# Minibinder mutations against the ethanolamine ammonia-lyase small subunit

A tryptophan near the start of a helix is the landmark of this site on the ethanolamine ammonia-lyase small subunit from Bacteroidota. Nonpolar side chains lie close by, and the wider surface is rich in arginine. The starting design was a helical minibinder of 75 residues. All structures and binding effects below were predicted by computer, not measured.

Target sequence: MNKMPDELSHHTPPPDDPWAGLRAYTAARIALGRTGSSVPLREALAFRLAHAHARDAVYSTLDLPRLTAGLTAGLTALALSVQPVRSRAETREQYLQRPDYGRQLAQESRQLLQDTPAPEATDVALILADGLSATAVNEHALPLLHELLPKLRQAGFRLAPVVLAEQARVALSDEIGELLGARLALMLIGERPGLSAPHSLGVYLTYAPRPGRTDEARNCVSNIRPEGLPYAAAADKLFYLMQESLRRQLSGVALKDEMGLLGEL

Starting binder sequence: SAKEELEEAIERLKEAYEEYKETGDKEKFKEARDEFLDAFAEYLENGDDDIDEEIFSKYFSSEEIPDVPFLIMIL

A model of the two together, with the target as the first chain:
């Protein structure tokens, strides 16, 4: 069953504009710390709390034991294993400083994936990556997969071992997907936390992943959280995109354009 | 003018951002951030309602535009 693109446009409002958040931050920071000006105390404290929560999310870490246990329990019928990897970024500070390092596998992780037997006919490399909010992955990845994995199983998708990637940017999925021999890379990744919204999960889909892919080659389903795009709706969108991507053998702008011809966005 | 001062602060912020990416020097970036925030606050106080990404797109690429405000707030 194919969903029309206009059904994809009924998700929740887009994420916060970072420049609007910056306006609020500018006013509050000047009022609180640098010059004598007055801001109601309640509003100043709420801003500080929101800012601390955003920083906590950025510096959080993947709960590898909990994610592994949950994936193993849910993947038993699919006969899958879980493989931790790391990017070239050795610390969270380096991850923020050097985005290019977060796009490259650490040598030791690259070797591990090269040494892993890849099934000849792998449809999907499923990757859970911290991104800018490991907290979002720890909270939302398993509930989303609870909705998505049964759809993939019923459709006969063959999955590579699930990868848990630390210090990862979206483009890391290109190298991982290529090494696993997958037709699609599907990366569940923590989105940039905002001051006004709680952390959320994003999912990026890339057909024929390989180093050198850019964001034009990817489709994204974003703002995944119960009060944003709920898990069941996100799973429906993802499943539809995955099927269309495989059928048309493309992803990104080209896929969006073909789907856009079926309706308004 | 406040717009000219803002653009100068954005240019220095871009320079400090590039140095931060190369060296990891957060302190120079924070200094440029503070100067930018002062100029940005003054610009906002002049009642200009047409703040948009166009001012920043002169100095930052489309890939950088969402990242820099985030780093300003987080670092």
């Amino acid at each position: 069953m194919n969903k029309m693109p206009d059904e994809l446009s009924h998700h929740t409002p887009p994420p916060d504009d970072p420049w609007a958040g910056l306006r609020a931050y500018t006013a509050a920071r000047i009022a609180l710390g640098r010059t004598g000006s007055s801001v109601p105390l309640r509003e100043a404290l709420a801003f500080r709390l929101a800012h601390a929560h955003a920083r906590d999310a950025v510096y959080s870490t993947l709960d590898l034991p909990r994610l592994t246990a949950g994936l193993t329990a849910g993947l038993t019928a699919l006969a899958l294993s879980v493989q931790p990897v790391r990017s070239r970024a050795e610390t969270r500070e380096q991850y923020l400083q050097r985005p290019d390092y977060g796009r490259q596998l650490a040598q030791e992780s690259r070797q591990l994936l090269q040494d892993t037997p890849a099934p000849e006919a792998t449809d999907v490399a499923l990757i859970l990556a911290d991104g800018l909010s490991a907290t979002a992955v720890n909270e939302h990845a398993l509930p989303l997969l609870h909705e998505l994995l049964p759809k993939l199983r019923q459709a006969g998708f063959r999955l590579a071992p699930v990868v848990l990637a630390e210090q990862a940017r979206v483009a890391l999925s290109d190298e991982i997907g290529e090494l696993l021999g997958a037709r699609l890379a599907l990366m569940l990744i923590g989105e940039r936390p905002g001051l006004s919204a709680p952390h959320s999960l994003g999912v990026y889909l890339t057909y024929a992943p390989r180093p050198g892919r850019t964001d034009e080659a990817r489709n994204c389903v974003s703002n995944i959280r119960p009060e944003g795009l709920p898990y069941a709706a996100a799973a429906d969108k993802l499943f539809y995109l995955m099927q269309e991507s495989l059928r048309r053998q493309l992803s990104g702008v080209a896929l969006k354009d073909e789907m856009g011809l079926l309706g308004e966005l | 003018s406040a717009k000219e001062e803002l653009e100068e602060a954005i240019e220095r912020l871009k320079e400090a951002y590039e140095e931060y990416k190369e060296t990891g020097d957060k302190e120079k970036f924070k200094e440029a951030r503070d100067e930018f925030l002062d100029a940005f606050a003054e610009y906002l106080e002049n009642g200009d309602d047409d703040i948009d990404e166009e001012i920043f797109s002169k100095y930052f690429s489309s890939e950088e535009i969402p990242d820099v405000p985030f780093l300003i707030m987080i670092l």

Every mutation was made in the binder. Each mutant was built from, and compared with, the best design up to that point, called the reference.

## 1. Ala41→Pro/Ile65→Lys/Met73→Gln

In the starting design, Ala41 touched target Ile30 and Ile65 rested on target Trp19. Met73 lay against target Gly21, Leu22, Tyr25 and Leu195, with a backbone hydrogen bond to His51. Predicted affinity declined from the reference, and the mutant was dropped.

No reliable pose emerged. Proline may have disturbed helix 2, while the other mutations put polar groups on largely nonpolar surfaces; these effects could not be separated.

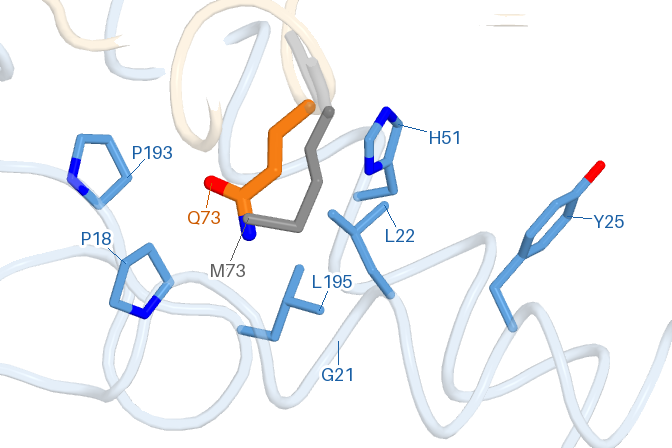
Met73→Gln near target Leu22, Tyr25, His51 and Leu195, with the old side chain gray, the new one orange and target residues blue. Only one of the repeated predictions is pictured each time, with dashes for its possible hydrogen bonds; the discussion ignores those that don't recur across predictions.

## 2. Phe40→Met/Glu53→Gln/Leu75→Met

Phe40 covered target Leu22, Arg23 and Thr26, Glu53 sat near the like charge of target Asp17, and Leu75 grazed target Arg55 and Tyr59. For this mutant, computed affinity stayed about level, so the reference stood.

Met40 kept target Leu22 and Thr26, Gln53 hydrogen-bonded to Asp17, and Met75 remained peripheral. Relief of the charge repulsion was perhaps small, or offset by lost packing.

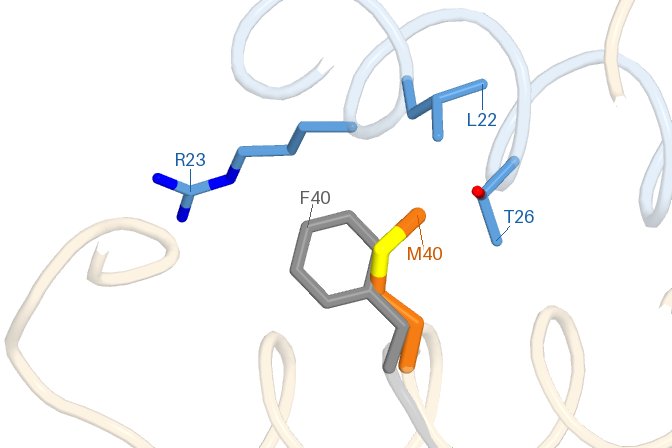
Phe40→Met beside target Leu22, Arg23 and Thr26.

## 3. Ala41→Gly

The methyl group of Ala41, in helix 2, met target Ile30. Under this mutation, modelled affinity held roughly steady, and the reference was unchanged.

Gly41 only brushed target Thr26 and Ile30, suggesting that the methyl contact contributed little.

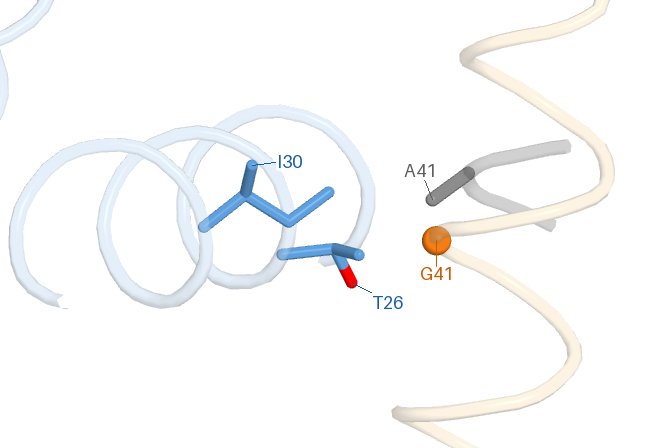
Ala41→Gly beside target Thr26 and Ile30.

## 4. Lys21→Arg

Lys21, in helix 1, made a backbone hydrogen bond to target Gln97. Judged against the reference, arginine conferred improved predicted binding, and this mutant became the new reference.

Arg21 kept that bond, added one to the backbone of target Gln97, and leaned on Pro99. Elsewhere, binder Glu63 paired with target Arg103 and binder Phe60 and Val68 reached target Trp19, while binder Asp67 lost its salt bridge. Since the charge was unchanged, the benefit probably came from side-chain shape and hydrogen bonding, or from the wider repacking.

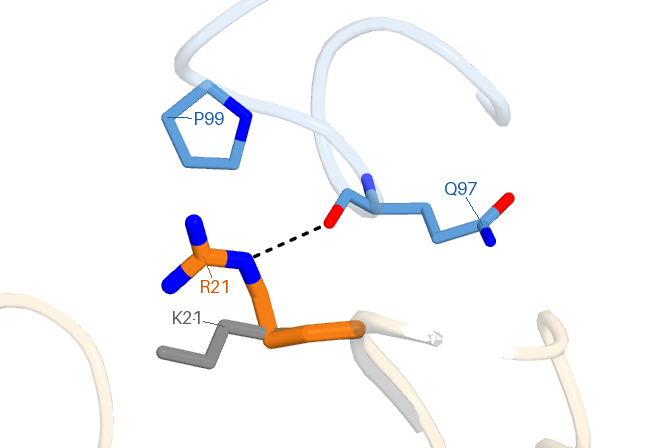
Lys21→Arg beside target Gln97 and Pro99.

## 5. Phe40→Leu/Pro66→Glu/Asp67→Phe

Phe40 lay on target Leu22 and Thr26. In helix 4, Pro66 skimmed target Pro18 and Arg192, and Asp67 hardly reached Arg192. With these mutations applied, binding was predicted to go up, and all three were carried forward.

Leu40 preserved the old contacts. Glu66 formed a salt bridge and a backbone hydrogen bond with target Arg192, and Phe67 settled on target Leu96 and Leu132. An acid facing arginine and a ring facing leucines both plausibly helped, though neither was tested alone.

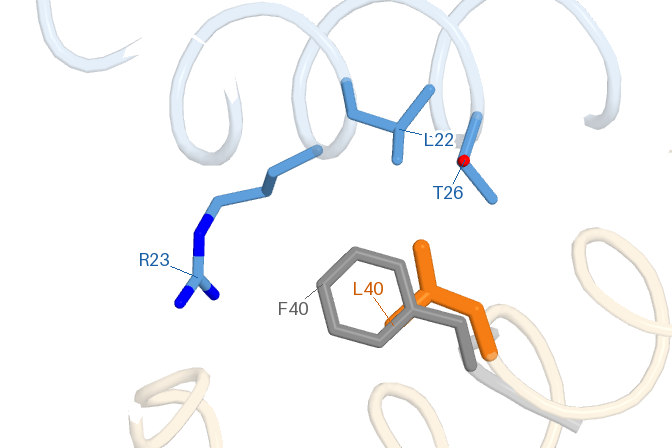
Phe40→Leu beside target Leu22, Arg23 and Thr26.

## 6. Pro69→Ile

Pro69, in helix 4, sat against target Trp19. For this mutant, expected binding was weaker than the reference's, so proline stayed.

Ile69 touched more of the target, spanning Pro18, Trp19 and Leu22. However, binder Glu63 lost its salt bridge to target Arg103, binder Ile65 its backbone bond to target Trp19, and binder Met73 its contact with target Leu22. Among these neighbours, the branched side chain may have nudged helix 4 out of place.

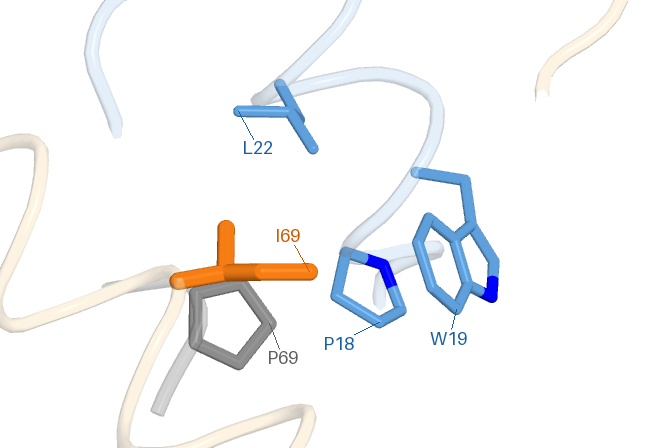
Pro69→Ile beside target Pro18, Trp19 and Leu22.

## 7. Arg21→Asp/Glu45→Arg/Phe67→Met

In the reference, Arg21 bonded to target Gln97 through the backbone and paired with Asp100, close to Arg98. Glu45 paired with target Arg34, and Phe67 covered target Leu96 and Leu132. Predicted affinity dropped steeply, and the mutant was discarded.

Its pose was too uncertain to interpret. Both charge reversals would be expected to turn a salt bridge into a repulsion, although the loss of the aromatic ring may also have mattered.

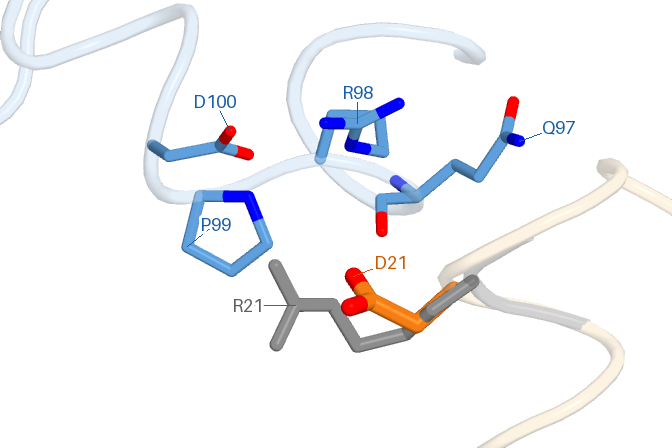
Arg21→Asp, laid onto the reference pose, near target Gln97, Arg98, Pro99 and Asp100.

## 8. Leu44→Met/Glu53→Pro/Pro69→Ile

Leu44 touched target Arg23, Glu53 in helix 3 had no stable partner, and Pro69 touched target Trp19. For this mutant, computed affinity fell, leaving the reference in place.

Met44 shifted to target Thr26, Pro53 met Trp19, and Ile69 again spanned Pro18, Trp19 and Leu22. Binder Ile65 and Glu66 lost backbone hydrogen bonds to the target. The resemblance to mutant 6 suggested that Ile69 accounted for at least part of the decline.

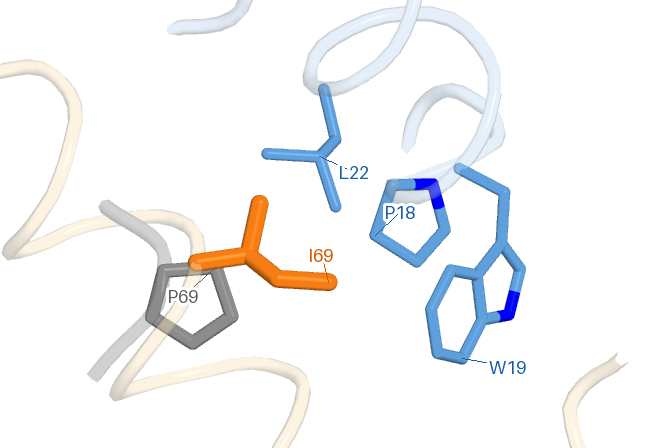
Pro69→Ile in mutant 8, with target Pro18, Trp19 and Leu22.

## 9. Asp52→Leu/Glu53→Pro/Pro69→Ile

Neither Asp52, in a loop, nor Glu53 had a lasting target contact, while Pro69 lay on target Trp19. Under these mutations, modelled affinity went down sharply, and none was kept.

All the new side chains gathered on target Trp19. Binder Ile65 lost its backbone bond to that residue, and binder Glu45 its salt bridge to target Arg34. Crowding or an altered loop could have been responsible, but the contacts did not explain the size of the drop.

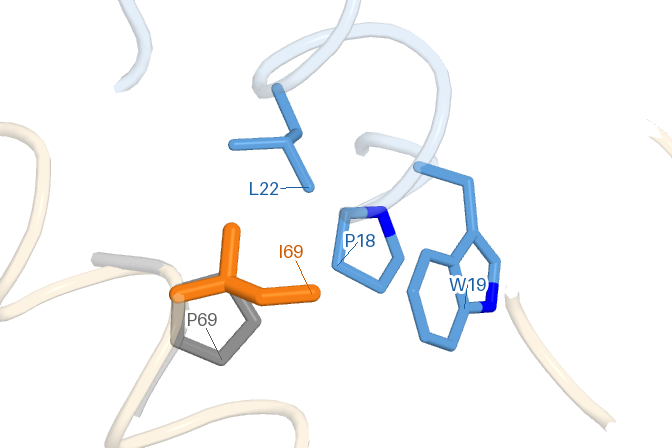
Pro69→Ile in mutant 9, with target Pro18, Trp19 and Leu22.

## 10. Gly24→Phe

Gly24, in the loop after helix 1, made only glancing contact with target Gln97. Judged against the reference, phenylalanine greatly diminished predicted binding, so glycine was retained.

The binder could not be placed with confidence. Glycine allows backbone angles that other residues resist, so the turn may have needed it, or the ring may have lacked room beside the target.

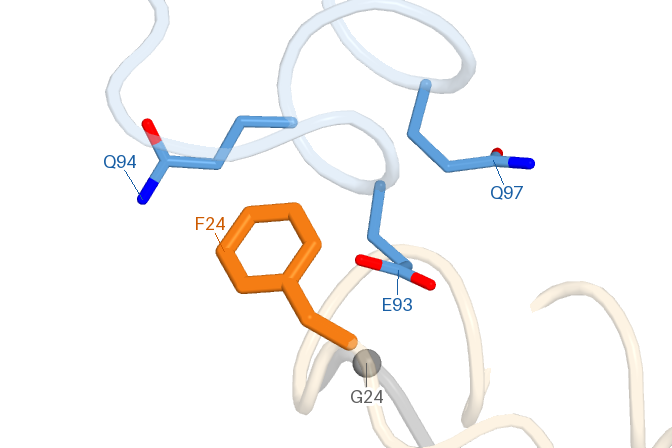
Gly24→Phe near target Glu93, Gln94 and Gln97.

## 11. Phe36→Glu/Leu37→Pro/Leu40→Phe

These residues formed the nonpolar face of helix 2. On the target, Phe36 touched Trp19 and Leu22, Leu37 touched Leu22, Tyr25 and Arg29, and Leu40 touched Leu22 and Thr26. With the mutations applied, binding was predicted to go down, and the reference stood.

Glu36 found no steady partner, Pro37 moved to target Ile30, and Phe40 kept only target Thr26. Salt bridges to target Arg29 and Arg34 also disappeared. Uncovering target Leu22 and putting proline inside a helix probably outweighed new hydrogen bonds to target Tyr25.

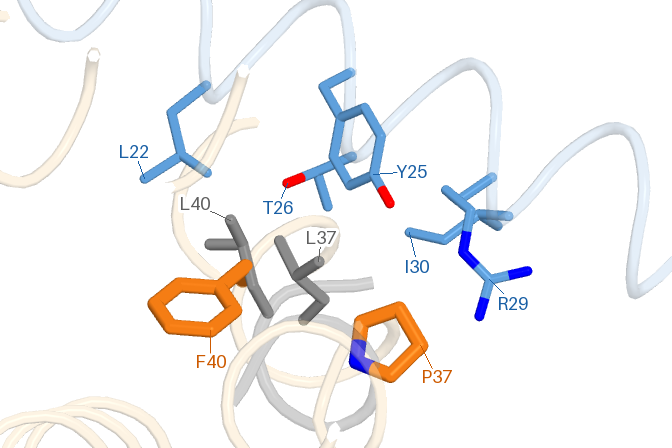
Leu37→Pro/Leu40→Phe beside target Leu22, Tyr25, Thr26, Arg29 and Ile30.

## 12. Arg21→Gln/Ala41→Gly/Leu44→Met

Arg21 lay by target Gln97, Arg98 and Asp100, Ala41 touched target Ile30, and Leu44 touched target Arg23. For this mutant, expected binding was stronger than the reference's, and it took over as the reference.

Gln21 kept the backbone bond to target Gln97, giving up both the attraction to Asp100 and the repulsion from Arg98. Met44 reached target Thr26 as well as Arg23, while Gly41 barely made contact. Glycine had been neutral in mutant 3, so Gln21 or Met44 was the likelier source of the gain.

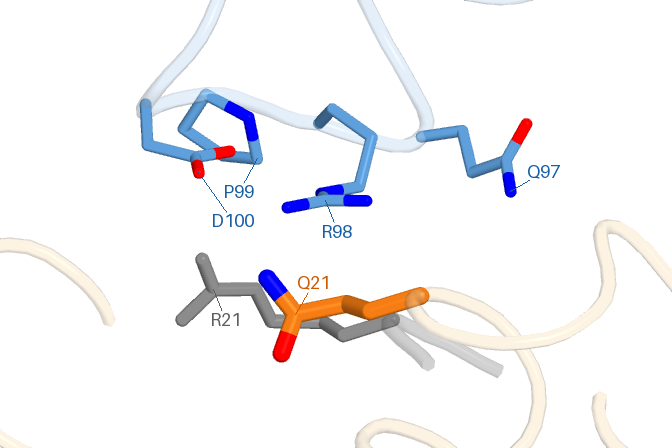
Arg21→Gln near target Gln97, Arg98, Pro99 and Asp100.

## 13. Asp38→Lys/Leu40→Glu/Met73→Asn

Asp38 paired with target Arg29, and Leu40 lay on target Leu22 and Thr26. Met73 covered target Gly21, Leu22 and Tyr25, with its backbone bond to His51. Predicted affinity declined, and the mutant was set aside.

Lys38 had no stable contact, and Glu40 turned to pair with target Arg23. Asn73 kept the backbone bond but otherwise touched only target Leu195. The new salt bridge apparently could not repay the loss of the old one together with the nonpolar packing.

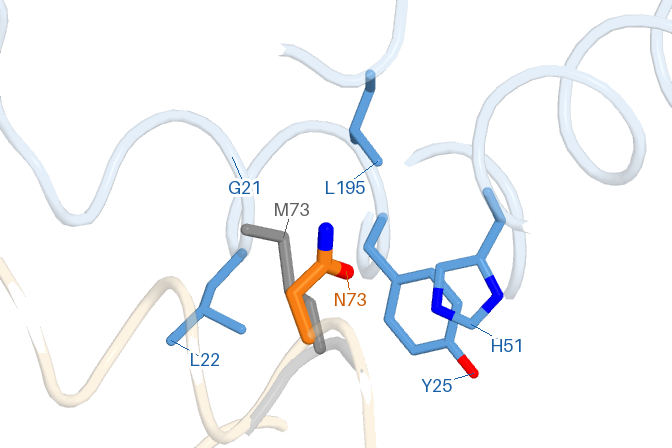
Met73→Asn beside target Gly21, Leu22, Tyr25, His51 and Leu195.

## 14. Glu63→Ala/Phe70→Tyr/Leu75→Ile

Glu63 paired with target Arg103, Phe70 nestled among target Val58, Leu132, Arg192 and Pro193, and Leu75 grazed target Arg55. For this mutant, computed affinity fell a long way, and the reference was kept.

No trustworthy pose was obtained. Alanine could not form the salt bridge, and the tyrosine hydroxyl may have been hard to accommodate, but the cause remained unresolved.

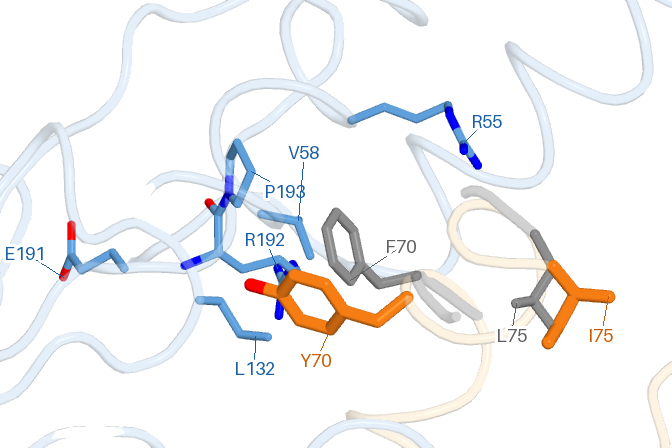
Phe70→Tyr/Leu75→Ile, laid onto the reference pose, near target Arg55, Val58, Leu132, Arg192 and Pro193.

## 15. Asp49→Asn

Asp49 sat in a loop with no persistent target contact. Under this mutation, modelled affinity remained about the same, as did the choice of reference.

Asn49 was equally unengaged, suggesting that the charge here mattered little.

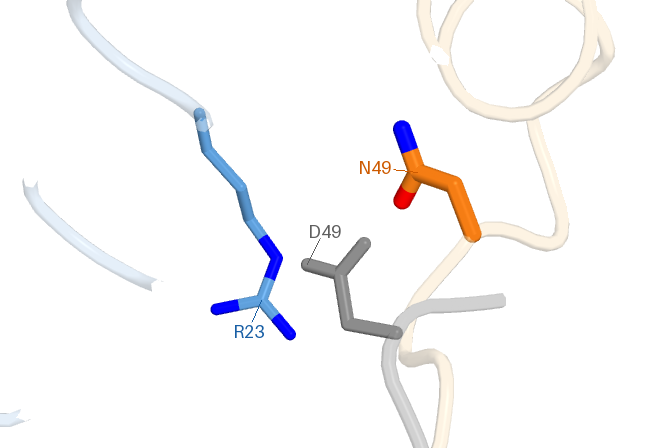
Asp49→Asn near target Arg23.

## 16. Ile55→Tyr/Pro69→Ile/Phe70→Thr

Ile55, in helix 3, had no steady target contact. Pro69 touched target Pro18 and Trp19, and Phe70 touched target Val58, Leu132, Arg192 and Pro193. Judged against the reference, this set conferred improved predicted binding and was adopted.

Tyr55 stayed clear of the target. Ile69 met target Pro18, Leu22 and Arg192, while Thr70 kept only Val58. Binder Glu45 and Glu63 gained salt bridges to target Arg34 and Arg169, respectively, and binder Ile51 made a backbone bond to target Trp19.

Ile69 had been unfavorable in mutants 6, 8 and 9, all of which contained Phe70. A smaller neighbour may have given it room, although Tyr55 and the mutations adopted in mutant 12 could also have contributed.

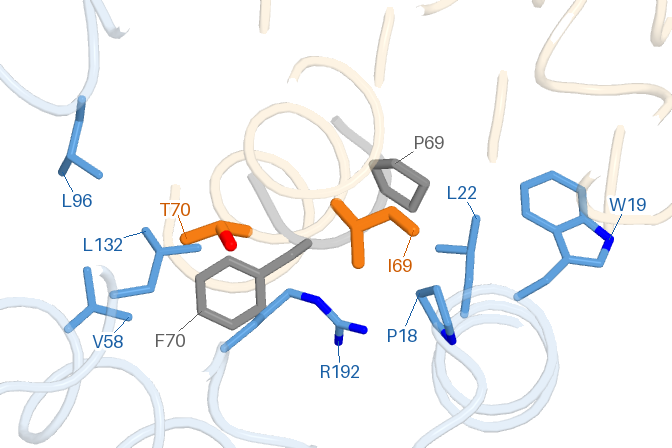
Pro69→Ile/Phe70→Thr near target Pro18, Trp19, Leu22, Val58, Leu132 and Arg192.

## 17. Thr23→Val/Glu66→Leu/Phe67→Glu

Thr23 brushed target Gln97, and Glu66 paired with target Arg192. Phe67 lay among target Tyr95, Leu96, Pro99, Leu132 and Arg169. With these mutations applied, binding was predicted to go down, and they were not retained.

Val23 remained marginal, and Leu66 moved to target Pro18. Glu67 touched target Pro99 and paired with Arg103 and Arg169, but binder Glu63 lost its own bridge to Arg169. The new acid probably duplicated the role of binder Glu63, at the cost of aromatic packing, while Leu66 gave up a salt bridge.

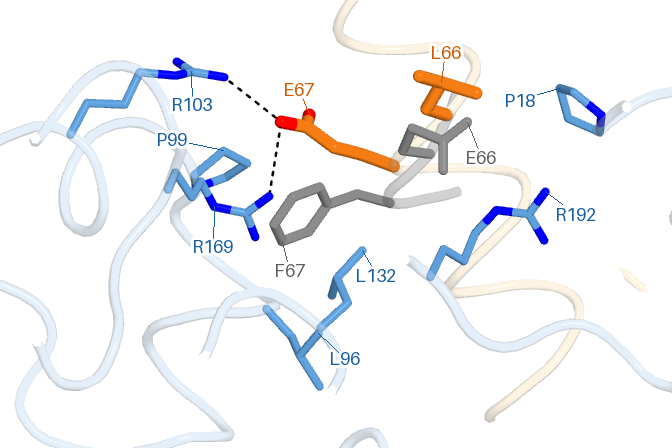
Glu66→Leu/Phe67→Glu near target Pro18, Leu96, Arg103, Leu132, Arg169 and Arg192.

## The best design

Mutant 16 was the best overall, with a confidently modelled interface and far stronger predicted binding than the start. It carried Lys21→Gln/Phe40→Leu/Ala41→Gly/Leu44→Met/Ile55→Tyr/Pro66→Glu/Asp67→Phe/Pro69→Ile/Phe70→Thr.

Final binder sequence: SAKEELEEAIERLKEAYEEYQETGDKEKFKEARDEFLDALGEYMENGDDDIDEEYFSKYFSSEEIEFVITLIMIL

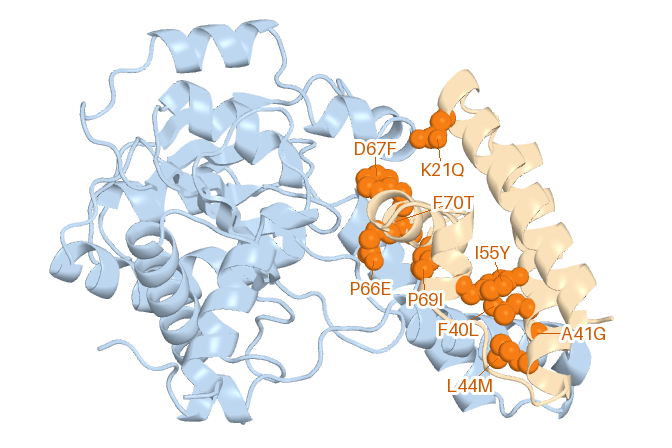
The final complex, with the target pale blue, the binder pale orange and side chains that differ from the start as orange spheres.

## What the target wants

The predictions favored nonpolar cover for target Leu22, Tyr25 and Thr26, supplied by binder Phe36, Leu37, Leu40, Met44, Ile69, Ile72 and Met73. They also favored an aromatic ring at binder position 67, against target Leu96 and Leu132. Binder Ile51 and Phe56 covered target Trp19, and backbone hydrogen bonds linked binder positions 21, 73 and 74 to target Gln97, His51 and Arg55, respectively.

Around this core, the preferred designs presented acids to the target's arginines: binder Asp34 and Asp38 to Arg29, Glu45 to Arg34, Glu63 to Arg103 and Arg169, and Glu66 to Arg192. Binder position 21 accepted arginine or glutamine, and Ile69 was favored only in a design with the smaller Thr70.

The predictions disfavored a bulky residue in place of binder Gly24. They also disfavored mutants with proline in helix 2, reversed charges at salt bridges, or polar residues in the nonpolar core, though these were only tested in combinations. Extra contacts did not reliably raise predicted affinity when existing ones were lost in exchange.